Nanobody design against a putative phage metallopeptidase domain-containing protein

The starting design was a nanobody that sat across a helix and neighbouring strands of its target, a putative phage metallopeptidase domain-containing protein from Thermoprotei. All structures were modelled, and all outcomes came from computed interface scores rather than experiments. Residues are numbered sequentially along each chain, not by an antibody scheme.

Target sequence: MPIYSEDHEAREMAIDIIRTLNDYFSHIDIDRVFFVRTRKSRSRAIARIHSLSTIWRYVLNEKPMYIIEVIDENFSSLDHEDKIKVLIHELLHIPKKFSGGLRPHGRYVNRYIVEKLYRIYSERRL

Starting nanobody: QWQLVESGGGLVQAGGSLRLSCTASGFSISTYSFAWYRQTAGNEREWVAFISHLNVPLYAKSVKGRFTISRDNAKNTVYLQMNSLKPEDTAVYYCATIEEYRGPYSGRFYWGQGTPVTVSS

Target Trp56, on the helix, was surrounded by binder Ser33 and Ala35 from CDR1, Phe50 from CDR2 and Ile98 from CDR3. Binder Ile98, Phe109 and framework Trp47 covered target Ile55, Val59 and Leu60, respectively, while binder Glu100 hydrogen-bonded to target Ser53. CDR2 residues Leu54, Val56 and Leu58 lay over the strands.

The first variant combined p.Asn55His in CDR2 with p.Pro104Ser in CDR3 and scored above the start. Binder Asn55 had only grazed target Tyr4, whereas the histidine ring packed against it. Neither residue at 104 made a lasting contact. The ring contact may have helped, but the edits were not separated. This design became the incumbent, the best so far.

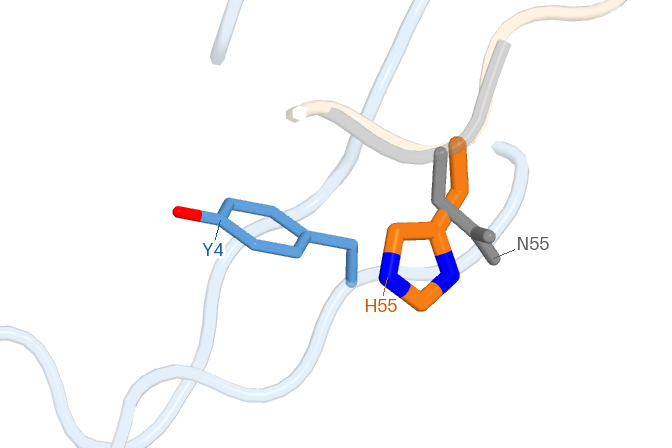
The p.Asn55His edit beside target Tyr4, with the old side chain gray, the new one orange and the target blue. Each close-up shows one of several predicted models, with close polar atoms joined by dashes; only those that persist from model to model count as bonds in the text.

The CDR1 edit p.Ser33Asn was predicted to be beneficial and was kept. Both side chains rested against target Trp56, so the longer amide probably fitted the indole better.

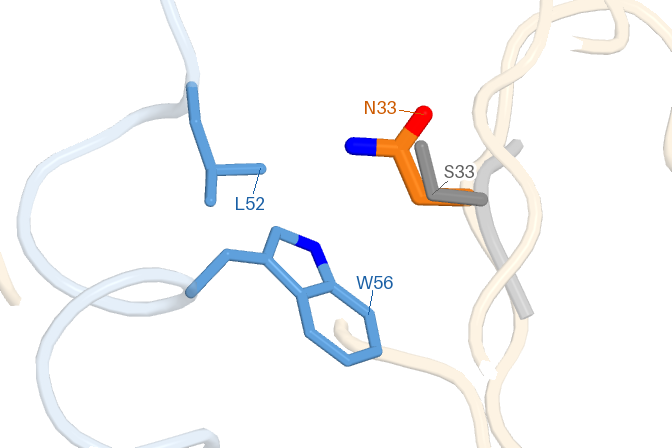
The p.Ser33Asn edit with target Leu52 and Trp56.

In CDR3, p.Ile98Val scored far below the incumbent. Isoleucine had packed against target Ile55 and Trp56, and with valine no reliable complex could be modelled. Such sensitivity to one carbon suggested a closely fitted hydrophobic site.

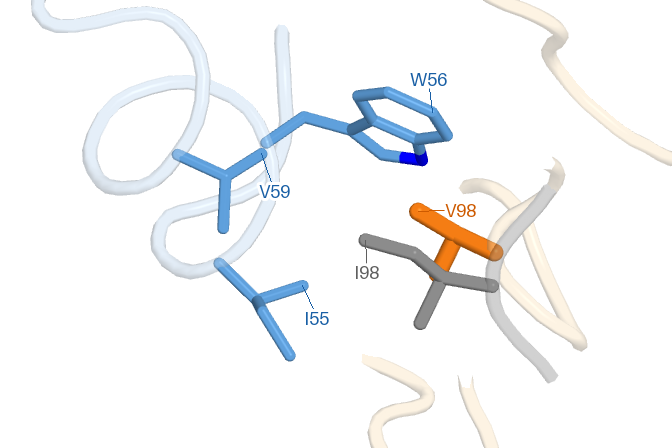
The p.Ile98Val edit, overlaid on the earlier pose, with target Ile55, Trp56 and Val59.

Together, p.Ala35Val, p.Ser52Lys and p.Ile98Asn were far inferior by the score. Binder Ala35 and Ile98 had both met target Trp56, and Ser52 had brushed target Ile67. The variant's placement was uncertain. A polar amide at hydrophobic position 98 was one plausible cause, and crowding at 35 another.

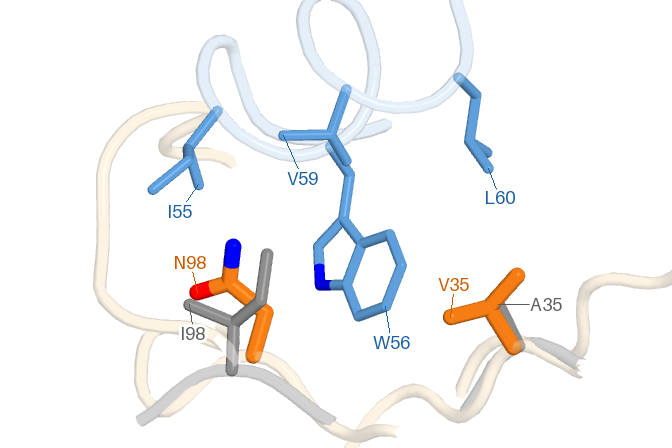
The p.Ile98Asn and p.Ala35Val edits on the earlier pose, with target Ile55, Trp56, Val59 and Leu60.

The combination of p.Ser52Leu, p.Glu99Lys and p.Ser104Gly was predicted to stabilize the complex. Binder Leu52 packed against target Ile67, which serine had hardly reached. Gly104 formed backbone-to-backbone hydrogen bonds with target Thr54 and Ile55 where serine had made no lasting contact, perhaps because glycine let the loop approach the helix. Position 99 engaged the target neither before nor after. Elsewhere, binder Leu58 gained target Glu62, while binder Leu54 and Val56 lost target Glu69 and Ile67, respectively. All three edits entered the incumbent, their separate contributions unresolved.

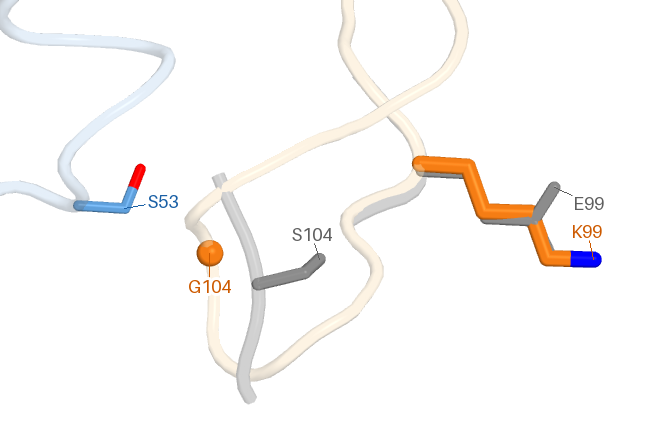
The p.Ser104Gly and p.Glu99Lys edits near target Ser53, with the old binder overlaid on the new pose.

Pairing p.His53Leu with p.Gly104His was predicted to be strongly deleterious. Binder His53 had only skimmed target Tyr4 and His50, whereas Gly104 had bonded to the helix backbone. No dependable pose emerged, possibly because a side chain at 104 obstructed that approach.

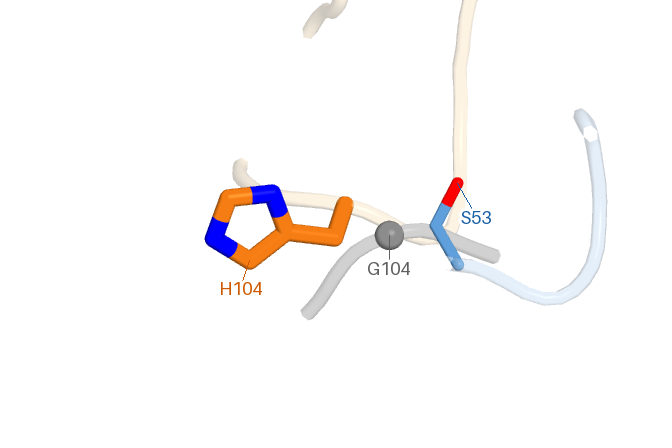
The p.Gly104His edit with target Ser53.

On its own, p.Phe109Val was expected to reduce affinity greatly. The CDR3 ring had covered target Val59, which valine scarcely reached. Binder Trp47 also lost its hydrogen bond to the target Leu60 backbone, and binder Leu54 left target Tyr4 and Ile67. New CDR2 contacts on the strands apparently could not compensate.

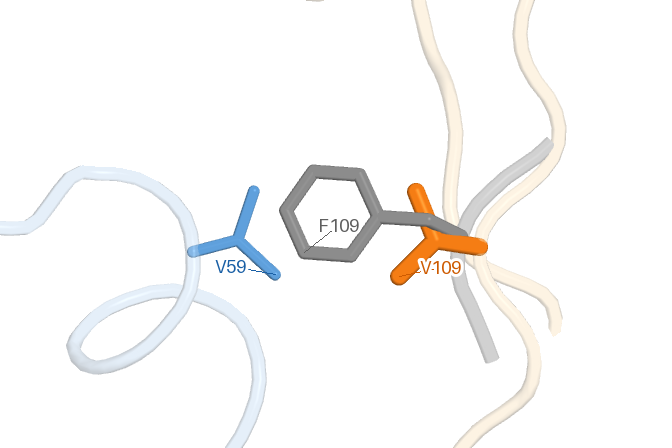
The p.Phe109Val edit at target Val59, with the old binder overlaid on the new pose.

A variant carrying p.Leu52Asn, p.Ser106Pro and p.Phe109Trp scored far below the incumbent. Tryptophan still covered target Val59 and position 106 still grazed target Ile55, but Asn52 largely gave up target Ile67. Binder Gly104 and Trp47 lost their hydrogen bonds to the target backbone, suggesting that proline or the larger ring had disturbed the fit along the helix.

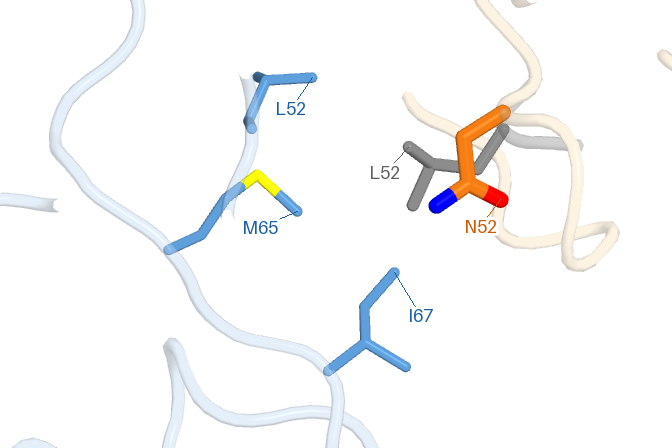
The p.Leu52Asn edit with target Leu52, Met65 and Ile67.

The edits p.Gly104Glu and p.Phe109Ala were predicted to destabilize the complex severely. Glu104 kept none of glycine's backbone bonds, and Ala109 only brushed target Val59 and Leu60. The binder shifted, its Trp47 moving from target Leu60 to target Phe34 and Met65, plausibly because its hold on both ends of the helix had loosened.

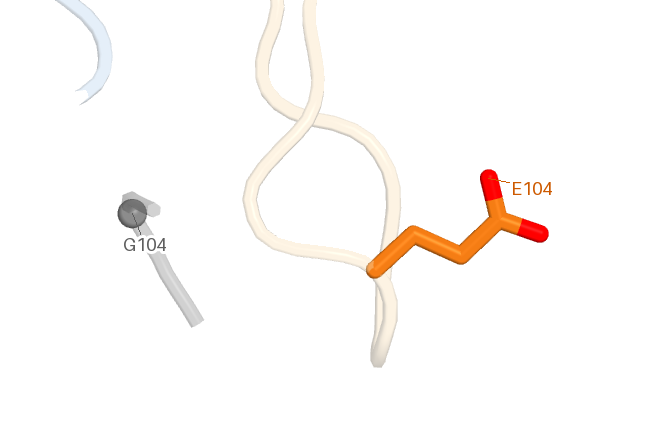
The p.Gly104Glu edit, with the old binder overlaid on the new pose and no target residue close enough to draw.

With p.Val56Tyr and p.Ile98Thr, the design was far inferior by the score. Binder Val56 had rested on target Phe34, and Ile98 on the helix. The variant could not be placed reliably, and the smaller, more polar threonine may have sufficed to explain that.

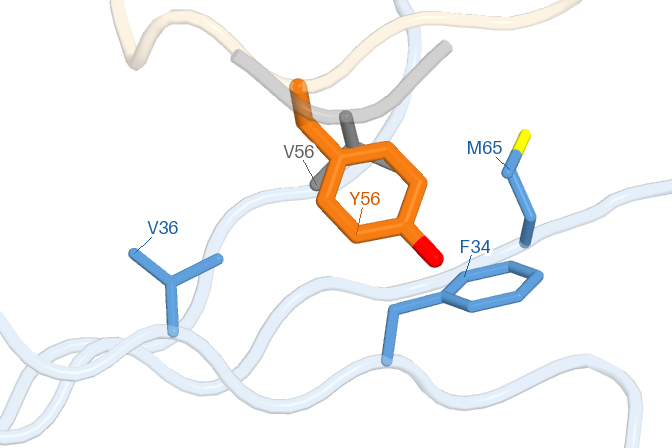
The p.Val56Tyr edit with target Phe34, Val36 and Met65.

Combining p.Asn33Thr, p.Val56Ile and p.Ile98Arg was predicted to be highly deleterious. Binder positions 33 and 98 had flanked target Trp56, and position 56 had met target Phe34. No trustworthy pose remained, although a charged arginine at a hydrophobic site seemed the likeliest problem.

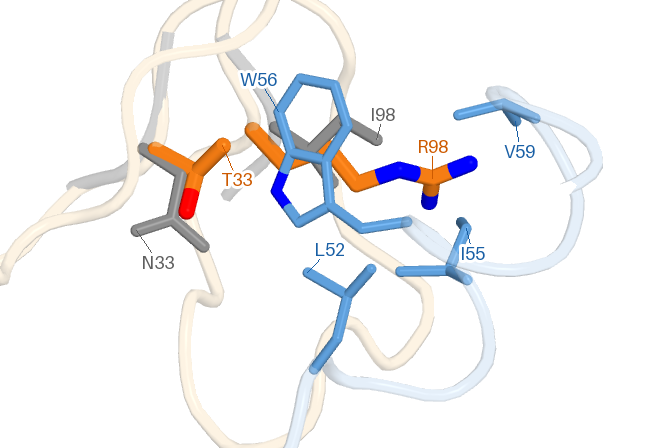
The p.Ile98Arg and p.Asn33Thr edits on the earlier pose, with target Leu52, Ile55, Trp56 and Val59.

The set p.Val56Leu, p.Tyr105Thr and p.Gly107Leu was expected to reduce affinity sharply. Binder Leu56 retained target Phe34, but Thr105 lost tyrosine's packing against target Thr54. Leu107 settled against target Ile55, which glycine had merely grazed, while binder Glu100 lost that residue and its hydrogen bonds to target Ser53 and Trp56. The added bulk may have displaced more useful contacts.

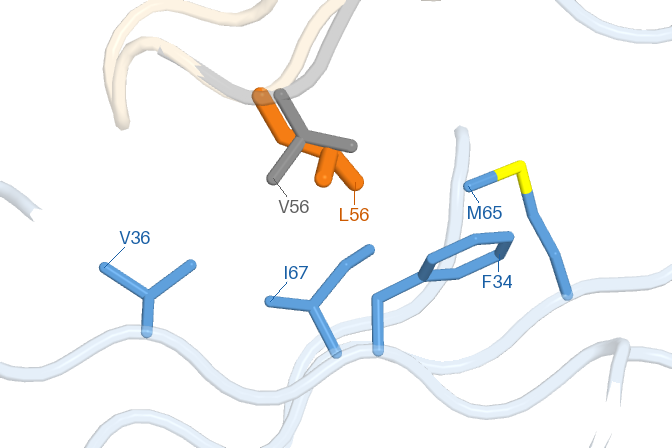
The p.Val56Leu edit with target Phe34, Val36, Met65 and Ile67.

A variant with p.Ala35Val, p.Val56Gly and p.Leu58Val scored far below the incumbent. It added bulk beside target Trp56 and trimmed side chains that had covered target Phe34, Glu62 and Met65. Its pose was too uncertain to distinguish crowding from lost packing.

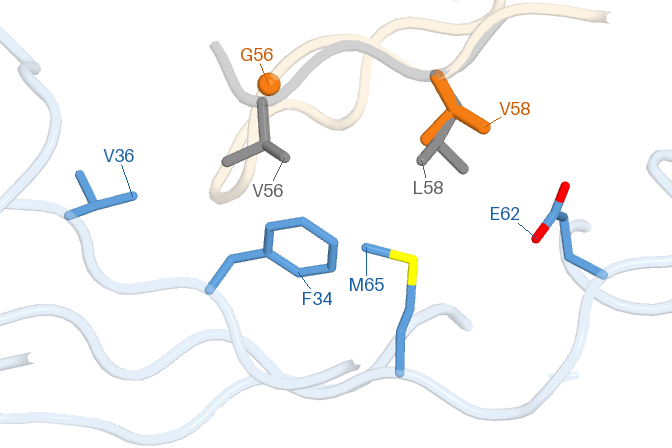
The p.Leu58Val and p.Val56Gly edits on the earlier pose, with target Phe34, Val36, Glu62 and Met65.

Joining p.Ile98Val to p.Phe109Asp was predicted to destabilize the complex greatly. The original residues had covered target Ile55, Trp56 and Val59, and no credible pose survived. Valine had already been costly alone, and aspartate probably suited this nonpolar surface poorly.

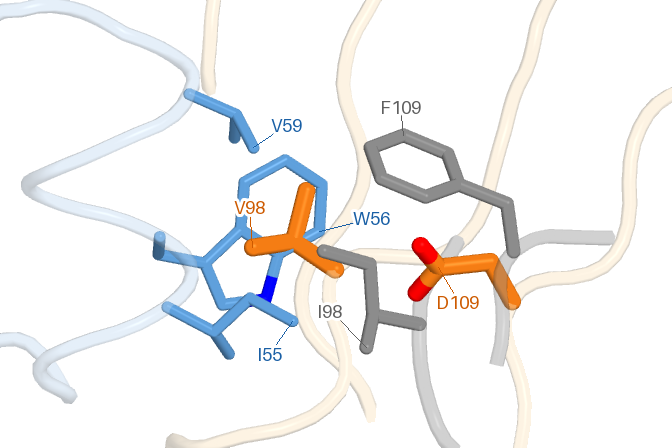
The p.Ile98Val and p.Phe109Asp edits on the earlier pose, with target Ile55, Trp56 and Val59.

Together, p.Leu54Val, p.Ile98Leu and p.Gly104Tyr were far inferior by the score. Binder Leu98 preserved packing against target Ile55 and Trp56. Val54 kept target Tyr4 and His50 but lost Ile67, and Tyr104 replaced backbone bonds with glancing contacts. Binder Glu100 also lost target Ile55 and Trp56, so the cost may have been spread across both loops.

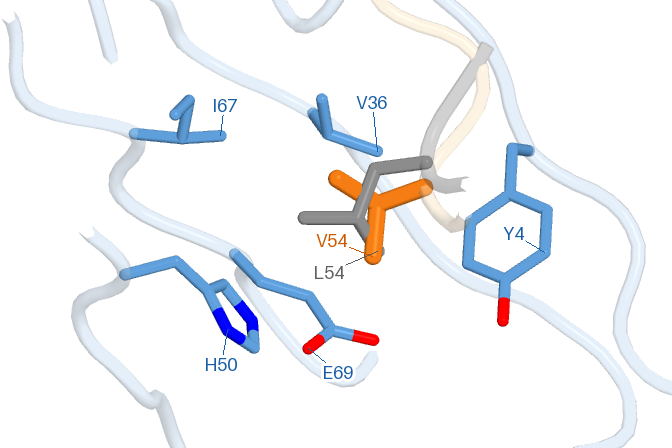
The p.Leu54Val edit with target Tyr4, Val36, His50, Ile67 and Glu69.

The pair p.Phe34Ile and p.Val56Ala was predicted to be strongly deleterious. Binder position 34, in CDR1, lost its faint contact with target Trp56. Ala56 fell short of target Phe34, and binder Leu54 lost target Ile67. Thinner strand coverage or altered packing within the nanobody could have been responsible.

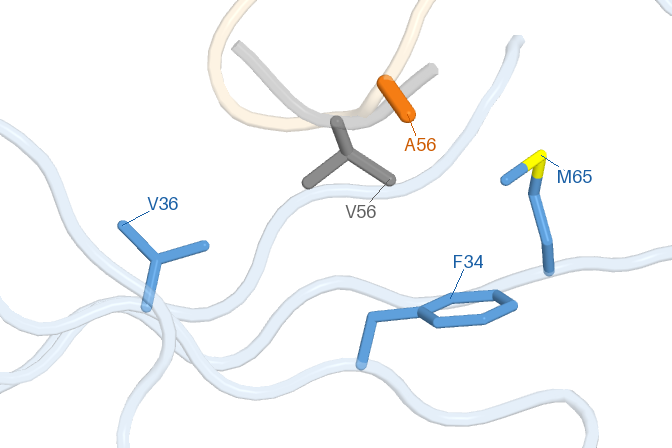
The p.Val56Ala edit with target Phe34, Val36 and Met65.

The adjacent CDR3 edits p.Ser106Gly and p.Gly107Pro scored below the incumbent. Both original residues had brushed target Ile55. Pro107 now packed against it and Gly106 lost touch, while binder Gly104 lost its backbone bonds and Glu100 its bond to target Trp56. Proline may have constrained the loop unfavorably.

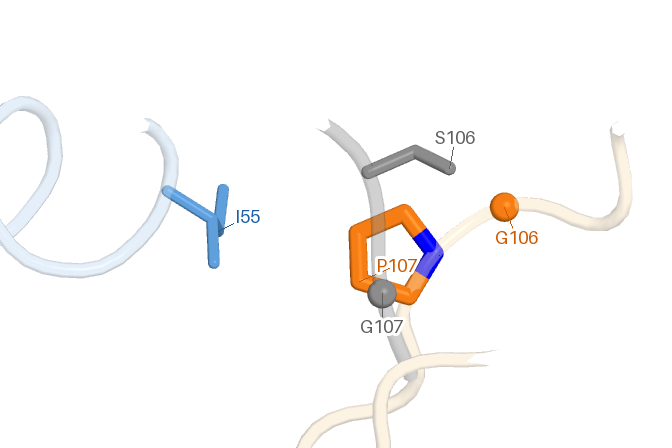
The p.Gly107Pro and p.Ser106Gly edits with target Ile55.

In CDR2, p.Leu52Ser and p.His55Gly were predicted to be roughly neutral, and the incumbent stayed. Packing at these positions against target Ile67 and Tyr4 faded, but binder Val56 regained target Ile67 and binder Leu54 regained target Glu69, perhaps offsetting the loss.

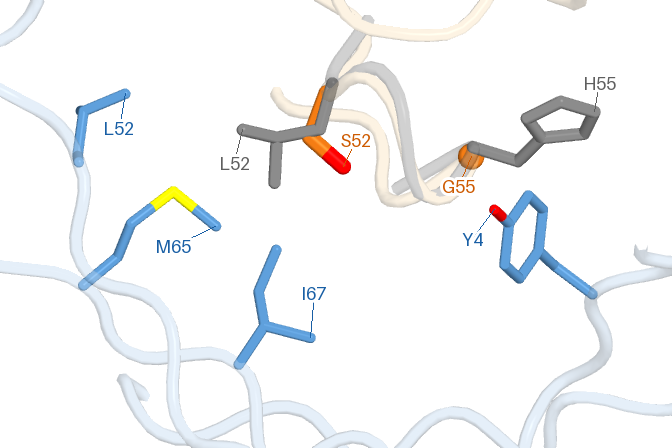
The p.Leu52Ser and p.His55Gly edits with target Tyr4, Leu52, Met65 and Ile67.

The best design overall was the fifth variant, which differed from the start by p.Ser33Asn, p.Ser52Leu, p.Asn55His, p.Glu99Lys and p.Pro104Gly. It scored far above the start, and its interface was predicted with confidence.

Final nanobody: QWQLVESGGGLVQAGGSLRLSCTASGFSISTYNFAWYRQTAGNEREWVAFILHLHVPLYAKSVKGRFTISRDNAKNTVYLQMNSLKPEDTAVYYCATIKEYRGGYSGRFYWGQGTPVTVSS

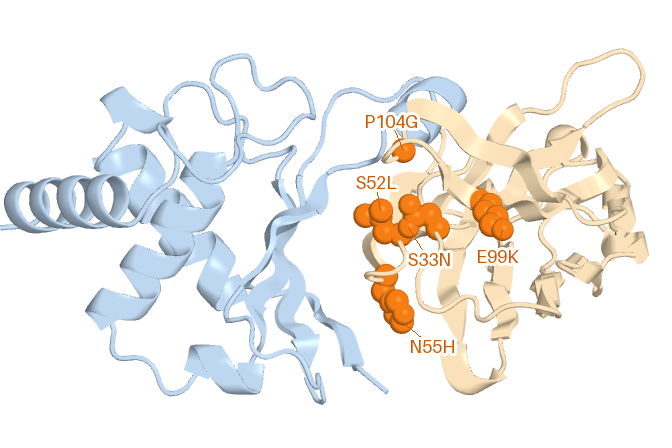
The final complex, with the target pale blue, the binder pale orange and side chains differing from the start as orange spheres.

The predictions favored close hydrophobic cover of the target helix. Single edits gave the clearest evidence, supporting binder Ile98 against target Ile55 and Trp56, the large Phe109 ring over target Val59, and Asn33 beside target Trp56. Binder Ala35, Trp47 and Phe50 completed that surface, although the latter two were never varied. Combined edits suggested keeping Gly104 for backbone bonding, supported by Glu100 and Tyr105, and aliphatic Leu54, Val56 and Leu58 over the strands and adjoining loop. Binder positions 52 and 55 appeared more forgiving. The predictions disfavored smaller or polar residues at 98 and 109, bulky ones at 104, and CDR3 packing gained at the expense of hydrogen bonds to the helix.